# Redesigning a minibinder against a Bacillus sigma-70 protein

Target sequence: MKPATFTETVVLYEGMIVNQIKKLGIYQDHEEYYQCGLIGLWYAYERYEEGKGSFPAYAVITVRGYILERHIISERFFVGKKMGEIACEMGMTYYQVRWIYRQALEKMRDSVKG

Starting binder sequence: QNFFSLKYIKDLSPKERGKFMYAVLLLEMLKKKGASKEDIKSIFERIVKFREKNGYPKVAEYLKKFYRENIEQ

The two are predicted to dock like this:
């Protein structure tokens, strides 16, 4: 049930982005996380293949992942928290946080290289 | 390096500069990844609107200028 255009997708799903930020307990720098959510939604729209499950579920998972990546990077580099500390605060396992962190680093490297 | 962004944003506070730069980097990333102008526009409009409503109208103004000069063309 993917909308015909990404523009329609943004209209339908921008409220979901705000919900994900709130559910993750992110109460500062909402604008930065909203931007990450929009990027995640764009990737979900572009990558979705009919038969992979429902588009709404795929969009939620993808948007949440991009918001989490931004949050973990911020906590790691700007605040200086260890991954175990981040995991505890987020209610996640150390390995979940580490995996997300590695995914974020790979994306940053790809962006720099070109 | 985007040298004119420093010249472009000298009237912004340090916090405003960070918000502007991060938004610019994300828009540039979309362009680099081959996003259509229509898709970039959809994201840009929401980012600007959010900034206007959430106490950063100067950042929104500078993003509009950046968009016109670097993406819309």
């Amino acid at each position: 049930m993917k909308p015909a255009t990404f523009t329609e997708t943004v209209v339908l799903y921008e409220g979901m982005i705000v919900n994900q930020i709130k559910k993750l307990g992110i109460y500062q720098d909402h604008e930065e996380y909203y931007q990450c959510g929009l990027i995640g939604l764009w990737y979900a729209y572009e990558r979705y293949e009919e038969g992979k499950g429902s588009f709404p579920a795929y969009a939620v998972i993808t948007v949440r992942g991009y918001i989490l990546e931004r949050h973990i990077i911020s906590e790691r580099f700007f605040v200086g928290k260890k991954m175990g500390e981040i995991a505890c605060e987020m209610g996640m396992t150390y390995y979940q946080v580490r995996w997300i962190y590695r995914q974020a680093l790979e994306k940053m490297r790809d962006s720099v290289k070109g | 390096q985007n040298f004119f962004s420093l010249k472009y944003i000298k009237d912004l506070s340090p916090k405003e500069r960070g918000k502007f730069m991060y938004a610019v980097l994300l828009l540039e990333m979309l362009k680099k990844k081959g996003a259509s102008k229509e898709d970039i526009k959809s994201i840009f409009e929401r980012i600007v609107k959010f900034r206007e409503k959430n106490g950063y109208p100067k950042v929104a103004e500078y993003l509009k200028k950046f968009y016109r000069e670097n993406i819309e063309q």

The target was RNA polymerase subunit sigma-70 from the Bacillus cereus group, and the binder was a 73-residue miniprotein. The largely helical site on the target included a hydrophobic patch (Phe6, Leu38, Ile39, Trp42) and a polar, acidic stretch (Glu31, Glu32, Gln35). The binder faced it with two helices and nearby loops.

All structures and effects described here came from calculation, not from experiment. Each trial was made on, and compared with, the current lead, initially the starting design.

## Trial 1: Lys33His and Ile47Gln

Binder Lys33, in the first helix, rested against target Trp42, while Ile47, in the second, touched target Gln35. The predicted effect of changing both was negative. The variant could not be placed reliably, and either a shorter reach at 33 or added polarity at 47 may have been responsible.

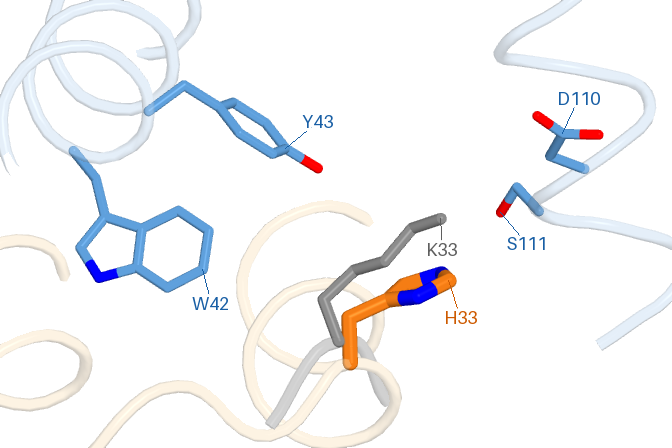
Lys33His, laid onto the earlier design's pose near target Trp42 and Tyr43, with the old side chain gray, the new one orange and target residues blue. Each close-up shows one of several predicted models, with close polar atoms joined by dashes; the text follows the consensus of the predictions, so the two can differ.

## Trial 2: Ile43Ser and Arg51Glu

In the binder's second helix, Ile43 nestled against target Phe6, Leu38 and Trp42. Arg51 touched target Glu31, formed a salt bridge with Glu32 and hydrogen-bonded to Gln35. Computed binding went down, and no dependable arrangement emerged. Serine would remove hydrophobic surface, and glutamate would bring negative charge to an acidic region, so both were plausible causes.

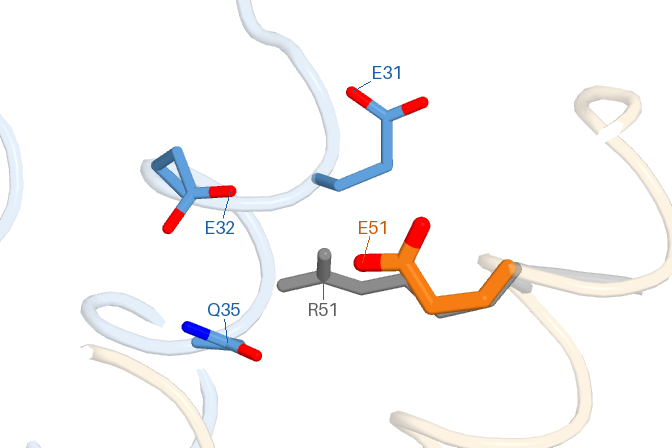
Arg51Glu, laid onto the earlier design's pose beside target Glu31, Glu32 and Gln35.

## Trial 3: Ala35Met and Arg46Ile

Ala35, in the loop between the binder's interface helices, touched target Trp42. Arg46, in the second helix, lay against target Val10 and Tyr34 and paired with Glu14. The calculation disfavored these changes and left the binding mode uncertain. Methionine may have crowded the tryptophan, or branched isoleucine may have fitted poorly.

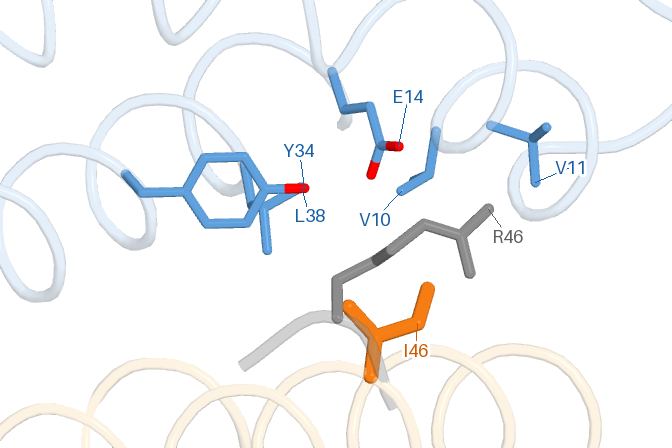
Arg46Ile with target Val10, Glu14, Tyr34 and Leu38.

## Trial 4: Asp39Asn and Arg46Tyr

Binder Asp39, in the second helix, touched target Phe6 and Trp42, hydrogen-bonded to the latter and sat near the like-charged Glu46. It was changed together with Arg46, the partner of target Glu14. The result was a predicted loss, without a trustworthy model of the complex. Each change removed a charge, but their effects could not be separated.

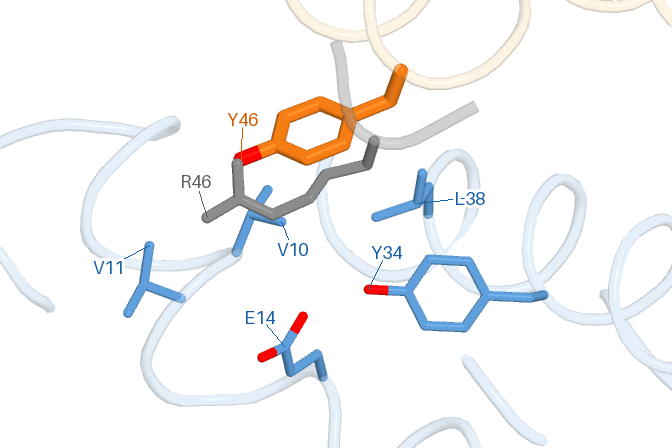
Arg46Tyr with target Val10, Glu14, Tyr34 and Leu38.

## Trial 5: Ala35Val

Here the binder's loop alanine, next to target Trp42, was changed alone. Valine was predicted to be deleterious, and the binder's placement became uncertain. The loop probably had little room for a larger side chain, consistent with the earlier methionine variant.

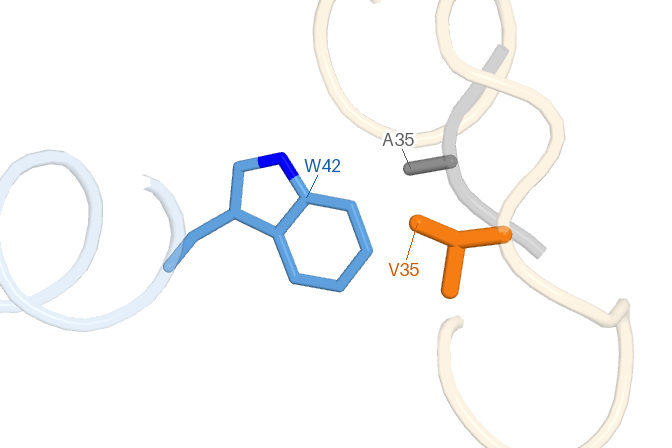
Ala35Val beside target Trp42.

## Trial 6: Arg46Ala and Tyr56Phe

Binder Arg46 reached target Val10, Tyr34 and Glu14, while Tyr56, in a loop after the second helix, leaned on target Glu31. Computed binding went up, and this variant became the current lead.

Ala46 gave up the arginine's contacts and touched target Leu38 instead, while Phe56 stayed against Glu31. A small residue may have let the helix settle more comfortably, although removing the tyrosine hydroxyl could also have contributed. The salt bridge was evidently dispensable in this model.

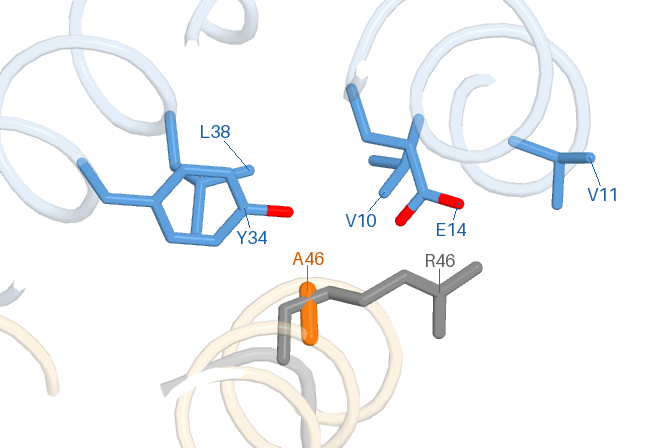
Arg46Ala with target Val10, Glu14, Tyr34 and Leu38.

## Trial 7: Lys33His and Arg51Glu

Binder Lys33 lay on target Trp42, and Arg51 engaged target Glu31, Glu32 and Gln35. This pairing of earlier changes gave a large predicted loss and no reliable complex. Repulsion between Glu51 and the target's glutamates would fit trial 2 as well, but neither change was tested alone.

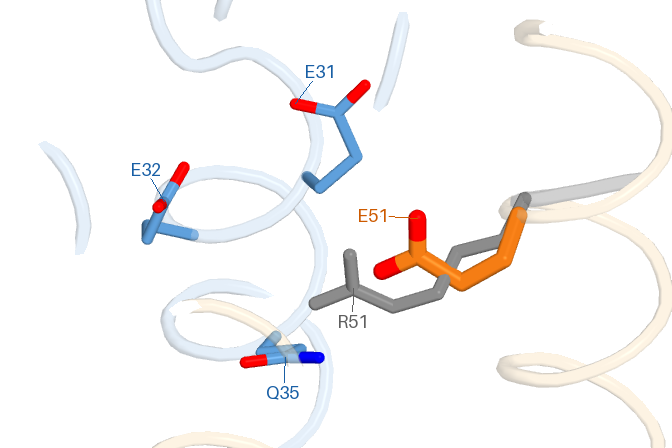
Arg51Glu facing target Glu31, Glu32 and Gln35.

## Trial 8: Ser42His and Ile47Val

In the binder's second helix, Ser42 touched target Phe6 and hydrogen-bonded to Thr7, while Ile47 met target Gln35. The predicted effect was strongly negative, with the orientation unresolved. Histidine may have been too bulky for the serine's place, or valine too short to maintain the isoleucine's contact.

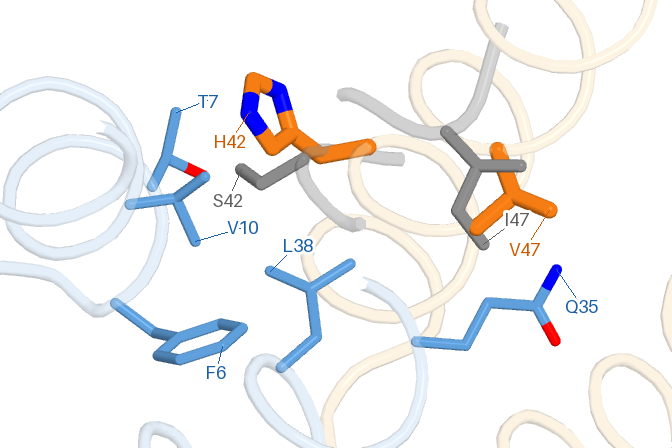
Ser42His and Ile47Val with target Phe6, Thr7, Gln35 and Leu38.

## Trial 9: Lys32Arg and Phe50Ile

Binder Lys32, in the first helix, had no persistent target contact in the current lead. Phe50, in the second, spread across target His30, Glu31 and Tyr34. Computed binding fell sharply, and the variant found no convincing position. Loss of the broad aromatic face was the likelier cause, though arginine could not be excluded.

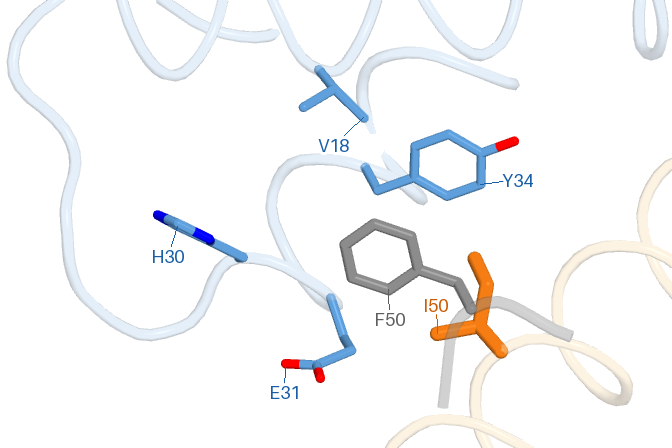
Phe50Ile with target His30, Glu31 and Tyr34.

## Trial 10: Arg51Tyr

Binder Arg51 supplied a salt bridge to target Glu32, a hydrogen bond to Gln35 and contact with Glu31. Replacing it produced a large predicted gain, and the variant became the current lead, retaining Ala46 and Phe56.

Tyr51 lay against target Glu31, without the arginine's polar bonds. Elsewhere, binder Tyr22 gained contact with target Gln35, Ser42 packed against Thr7, and Asn54 hydrogen-bonded to Glu31, while binder Lys19 lost its salt bridge to target Asp29. These scattered differences suggested that the ring, resting on the glutamate's nonpolar stem, helped the whole binder seat better. Charge complementarity alone would have pointed the other way.

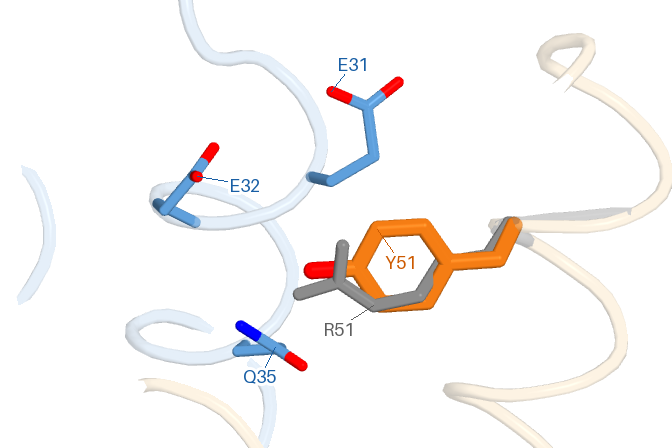
Arg51Tyr beside target Glu31, Glu32 and Gln35.

## Trial 11: Ala46Tyr

Binder Ala46 touched target Leu38. Tyrosine in its place was strongly disfavored by the calculation, which could not settle on a complex. With the change isolated, a reasonable inference was that a rigid ring did not fit where flexible arginine had once been accommodated.

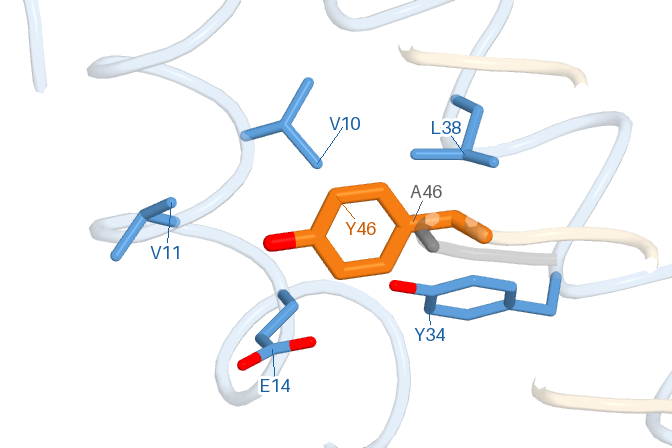
Ala46Tyr with target Val10, Glu14, Tyr34 and Leu38.

## Trial 12: Met29Val and Ala46Met

Binder Met29, in the first helix, reached target Ile39, and Ala46 adjoined target Leu38. Changing both drove computed binding far down.

Val29 made no lasting contact. Met46 touched target Val10 and Glu14 as well as Leu38, but binder Asn54 lost its hydrogen bond to target Glu31. The added contacts did not compensate, perhaps because Met46 displaced the helix or because the contact from position 29 mattered more.

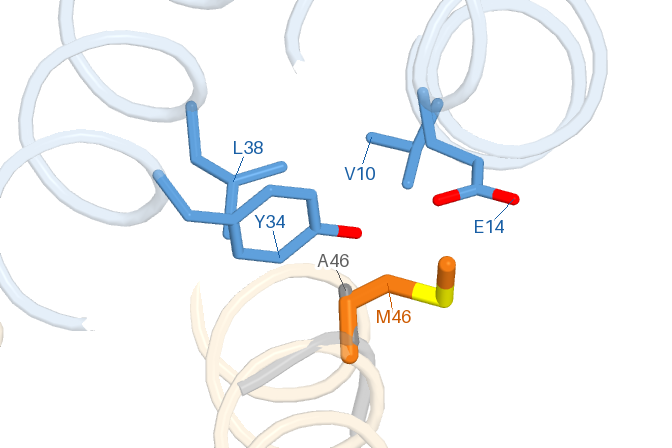
Ala46Met with target Val10, Glu14 and Leu38.

## Trial 13: Tyr22Phe and Asp39Asn

Binder Tyr22, in the first helix, lay against target Glu32 and Gln35. Asp39 touched target Phe6 and hydrogen-bonded to Trp42. The pair was predicted to be neutral and was not retained.

Phe22 kept the tyrosine's contacts and added target Cys36 and Arg70. Asn39 preserved the packing but lost the hydrogen bond. The hydroxyl at 22 thus appeared unnecessary, unless the two changes offset each other.

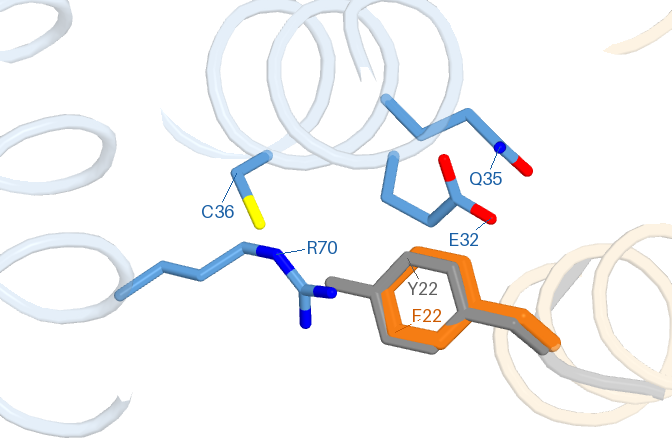
Tyr22Phe with target Glu32, Gln35, Cys36 and Arg70.

## Trial 14: Asp39Asn

Binder Asp39, bonded to target Trp42 and close to target Glu46, was now changed alone. Computed binding was essentially unchanged, and the current lead stood. Asn39 still touched target Phe6 and Trp42, and relief of charge repulsion may have balanced the lost hydrogen bond. This also pointed to Arg46Tyr as the likelier liability in trial 4.

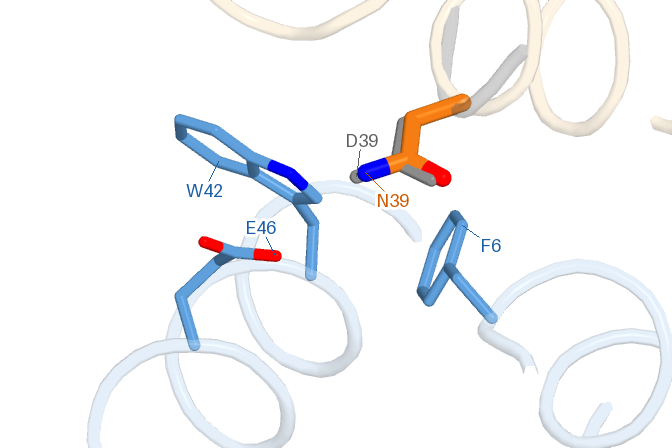
Asp39Asn with target Phe6, Trp42 and Glu46.

## Trial 15: Asp39Glu and Phe56Leu

Binder Asp39 sat against target Phe6 and Trp42, and Phe56 against target Glu31. The calculation neither favored nor disfavored this pair, which was set aside.

Glu39 reproduced the aspartate's interactions, including the hydrogen bond and the proximity to target Glu46. Leu56 still touched Glu31, although binder Ile43 lost contact with Trp42. Both changed positions seemed to tolerate chemically similar replacements.

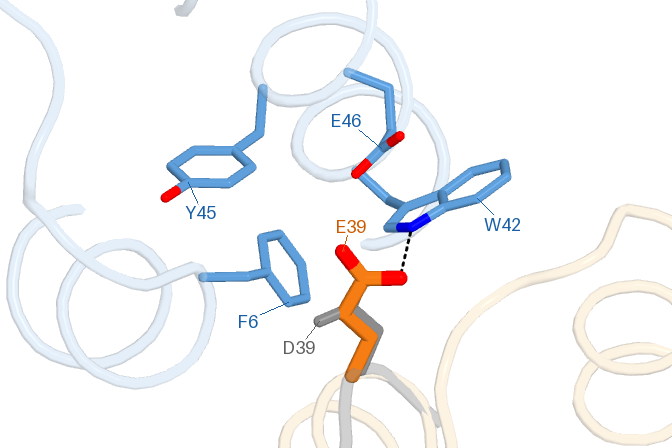
Asp39Glu with target Phe6, Trp42 and Glu46.

## Trial 16: Ala35Leu and Ser42Val

Binder Ala35 adjoined target Trp42, while Ser42 touched target Phe6 and hydrogen-bonded to Thr7. The changes were predicted to be highly deleterious.

Leu35 still met Trp42, and Val42 added contact with target Val10 but could not form the hydrogen bond. Binder Met29, Leu30 and Ile43 lost their contacts with target Ile39, Trp42 and Leu38, respectively. Extra bulk at either position may have wedged the hydrophobic surfaces apart.

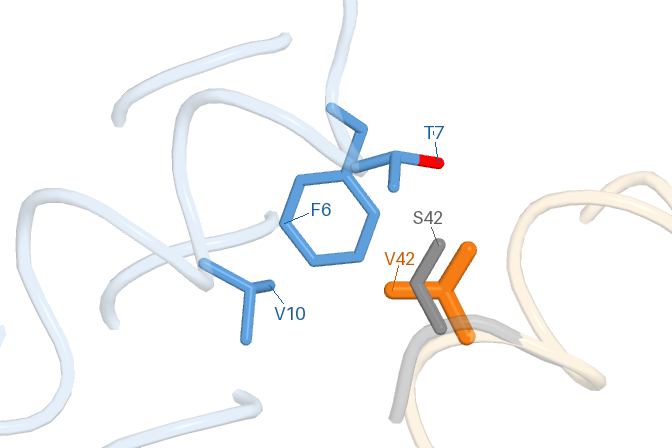
Ser42Val with target Phe6, Thr7 and Val10.

## Trial 17: Ala46Leu

Binder Ala46, beside target Leu38, was again changed alone. The predicted loss was large, and the complex could not be modelled with confidence. Like tyrosine, leucine probably needed more room than was available, despite its hydrophobic neighbor.

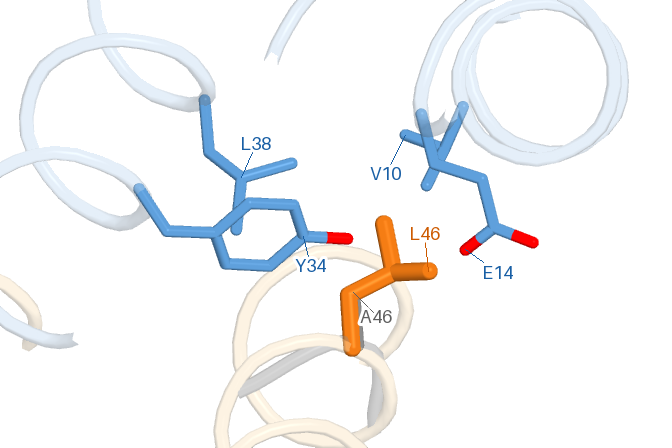
Ala46Leu, laid onto the earlier design's pose near target Val10, Tyr34 and Leu38.

## Trial 18: Ala23Ser and Leu26Val

In the binder's first helix, Ala23 only grazed target Gln35, while Leu26 touched both Gln35 and Ile39. The predicted effect was positive, and the variant became the current lead.

Ser23 hydrogen-bonded to Gln35. Val26 retained only the Ile39 contact, and binder Leu30 lost its own contact with that residue. The shorter valine may have made room for the glutamine to meet the new hydroxyl, but neither change could be credited separately.

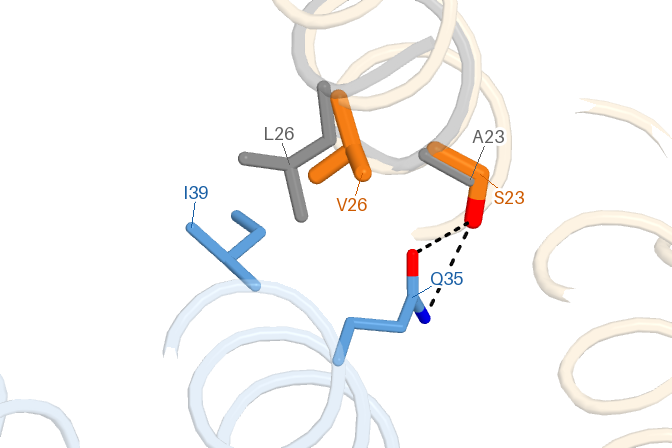
Leu26Val and Ala23Ser with target Gln35 and Ile39.

## Trial 19: Ser23Asn and Tyr51Leu

In the current lead, binder Ser23 and Tyr51 both hydrogen-bonded to target Gln35, and Tyr51 also rested on Glu31. Computed binding dropped steeply, leaving no credible arrangement. Leucine lacked both ring and hydroxyl, and asparagine may have been too long for the serine's bond, so either could have disturbed the contacts around Gln35.

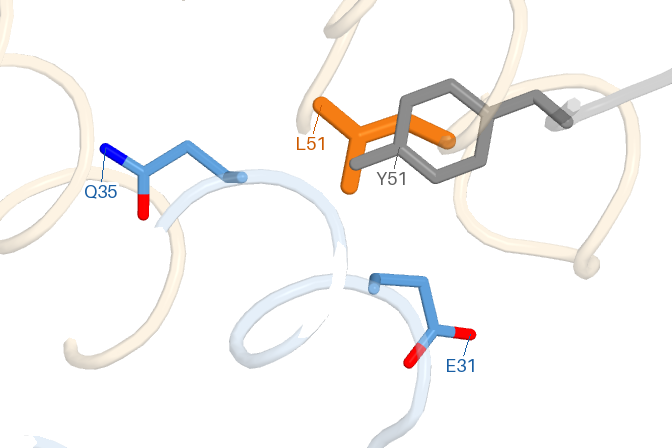
Tyr51Leu with target Glu31 and Gln35.

## The resulting design

The best design came from trial 18 and carried Ala23Ser, Leu26Val, Arg46Ala, Arg51Tyr and Tyr56Phe. Its interface was modelled with confidence, and its predicted binding was far better than that of the starting design.

Final binder sequence: QNFFSLKYIKDLSPKERGKFMYSVLVLEMLKKKGASKEDIKSIFEAIVKFYEKNGFPKVAEYLKKFYRENIEQ

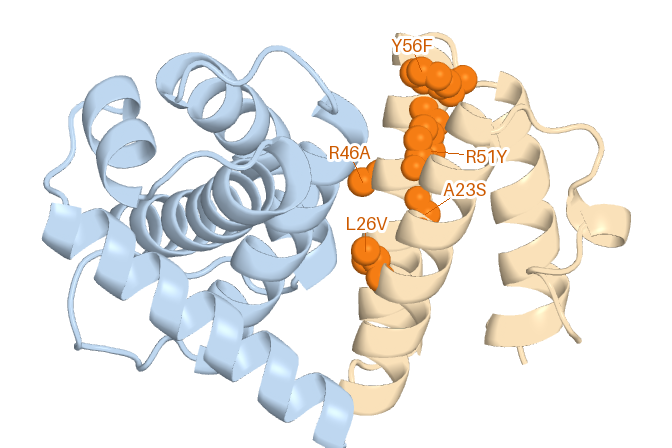
The whole final complex, with the target pale blue, the binder pale orange and side chains that differ from the start as orange spheres.

## What this target wants from a binder

At the hydrophobic patch, the predictions favored a close fit. Binder Leu30, Lys33, Ala35, Asp39 and Ile43 surrounded target Trp42, with Ile43 also reaching Phe6 and Leu38, while Val26 and Met29 covered target Ile39. Alanine was preferred at binder positions 35 and 46, where added bulk should be avoided. Serine suited position 42, beside target Thr7, though its replacements were tested only in pairs.

At the polar stretch, the predictions favored aromatic packing and neutral hydrogen bonds. The clearest gain came from tyrosine at binder position 51, against target Glu31. In the final model, Tyr51 and Ser23 bonded to target Gln35, Tyr22 and Ile47 packed beside it, Phe50 covered target His30, Glu31 and Tyr34, and Lys19 paired with target Glu31 and Glu32.

Paired changes argued more tentatively against glutamate at binder position 51, histidine at 33, shortening 29, 43 or 47, and removing the ring at 50. Positions 22, 39 and 56 accepted conservative substitutions with little predicted effect.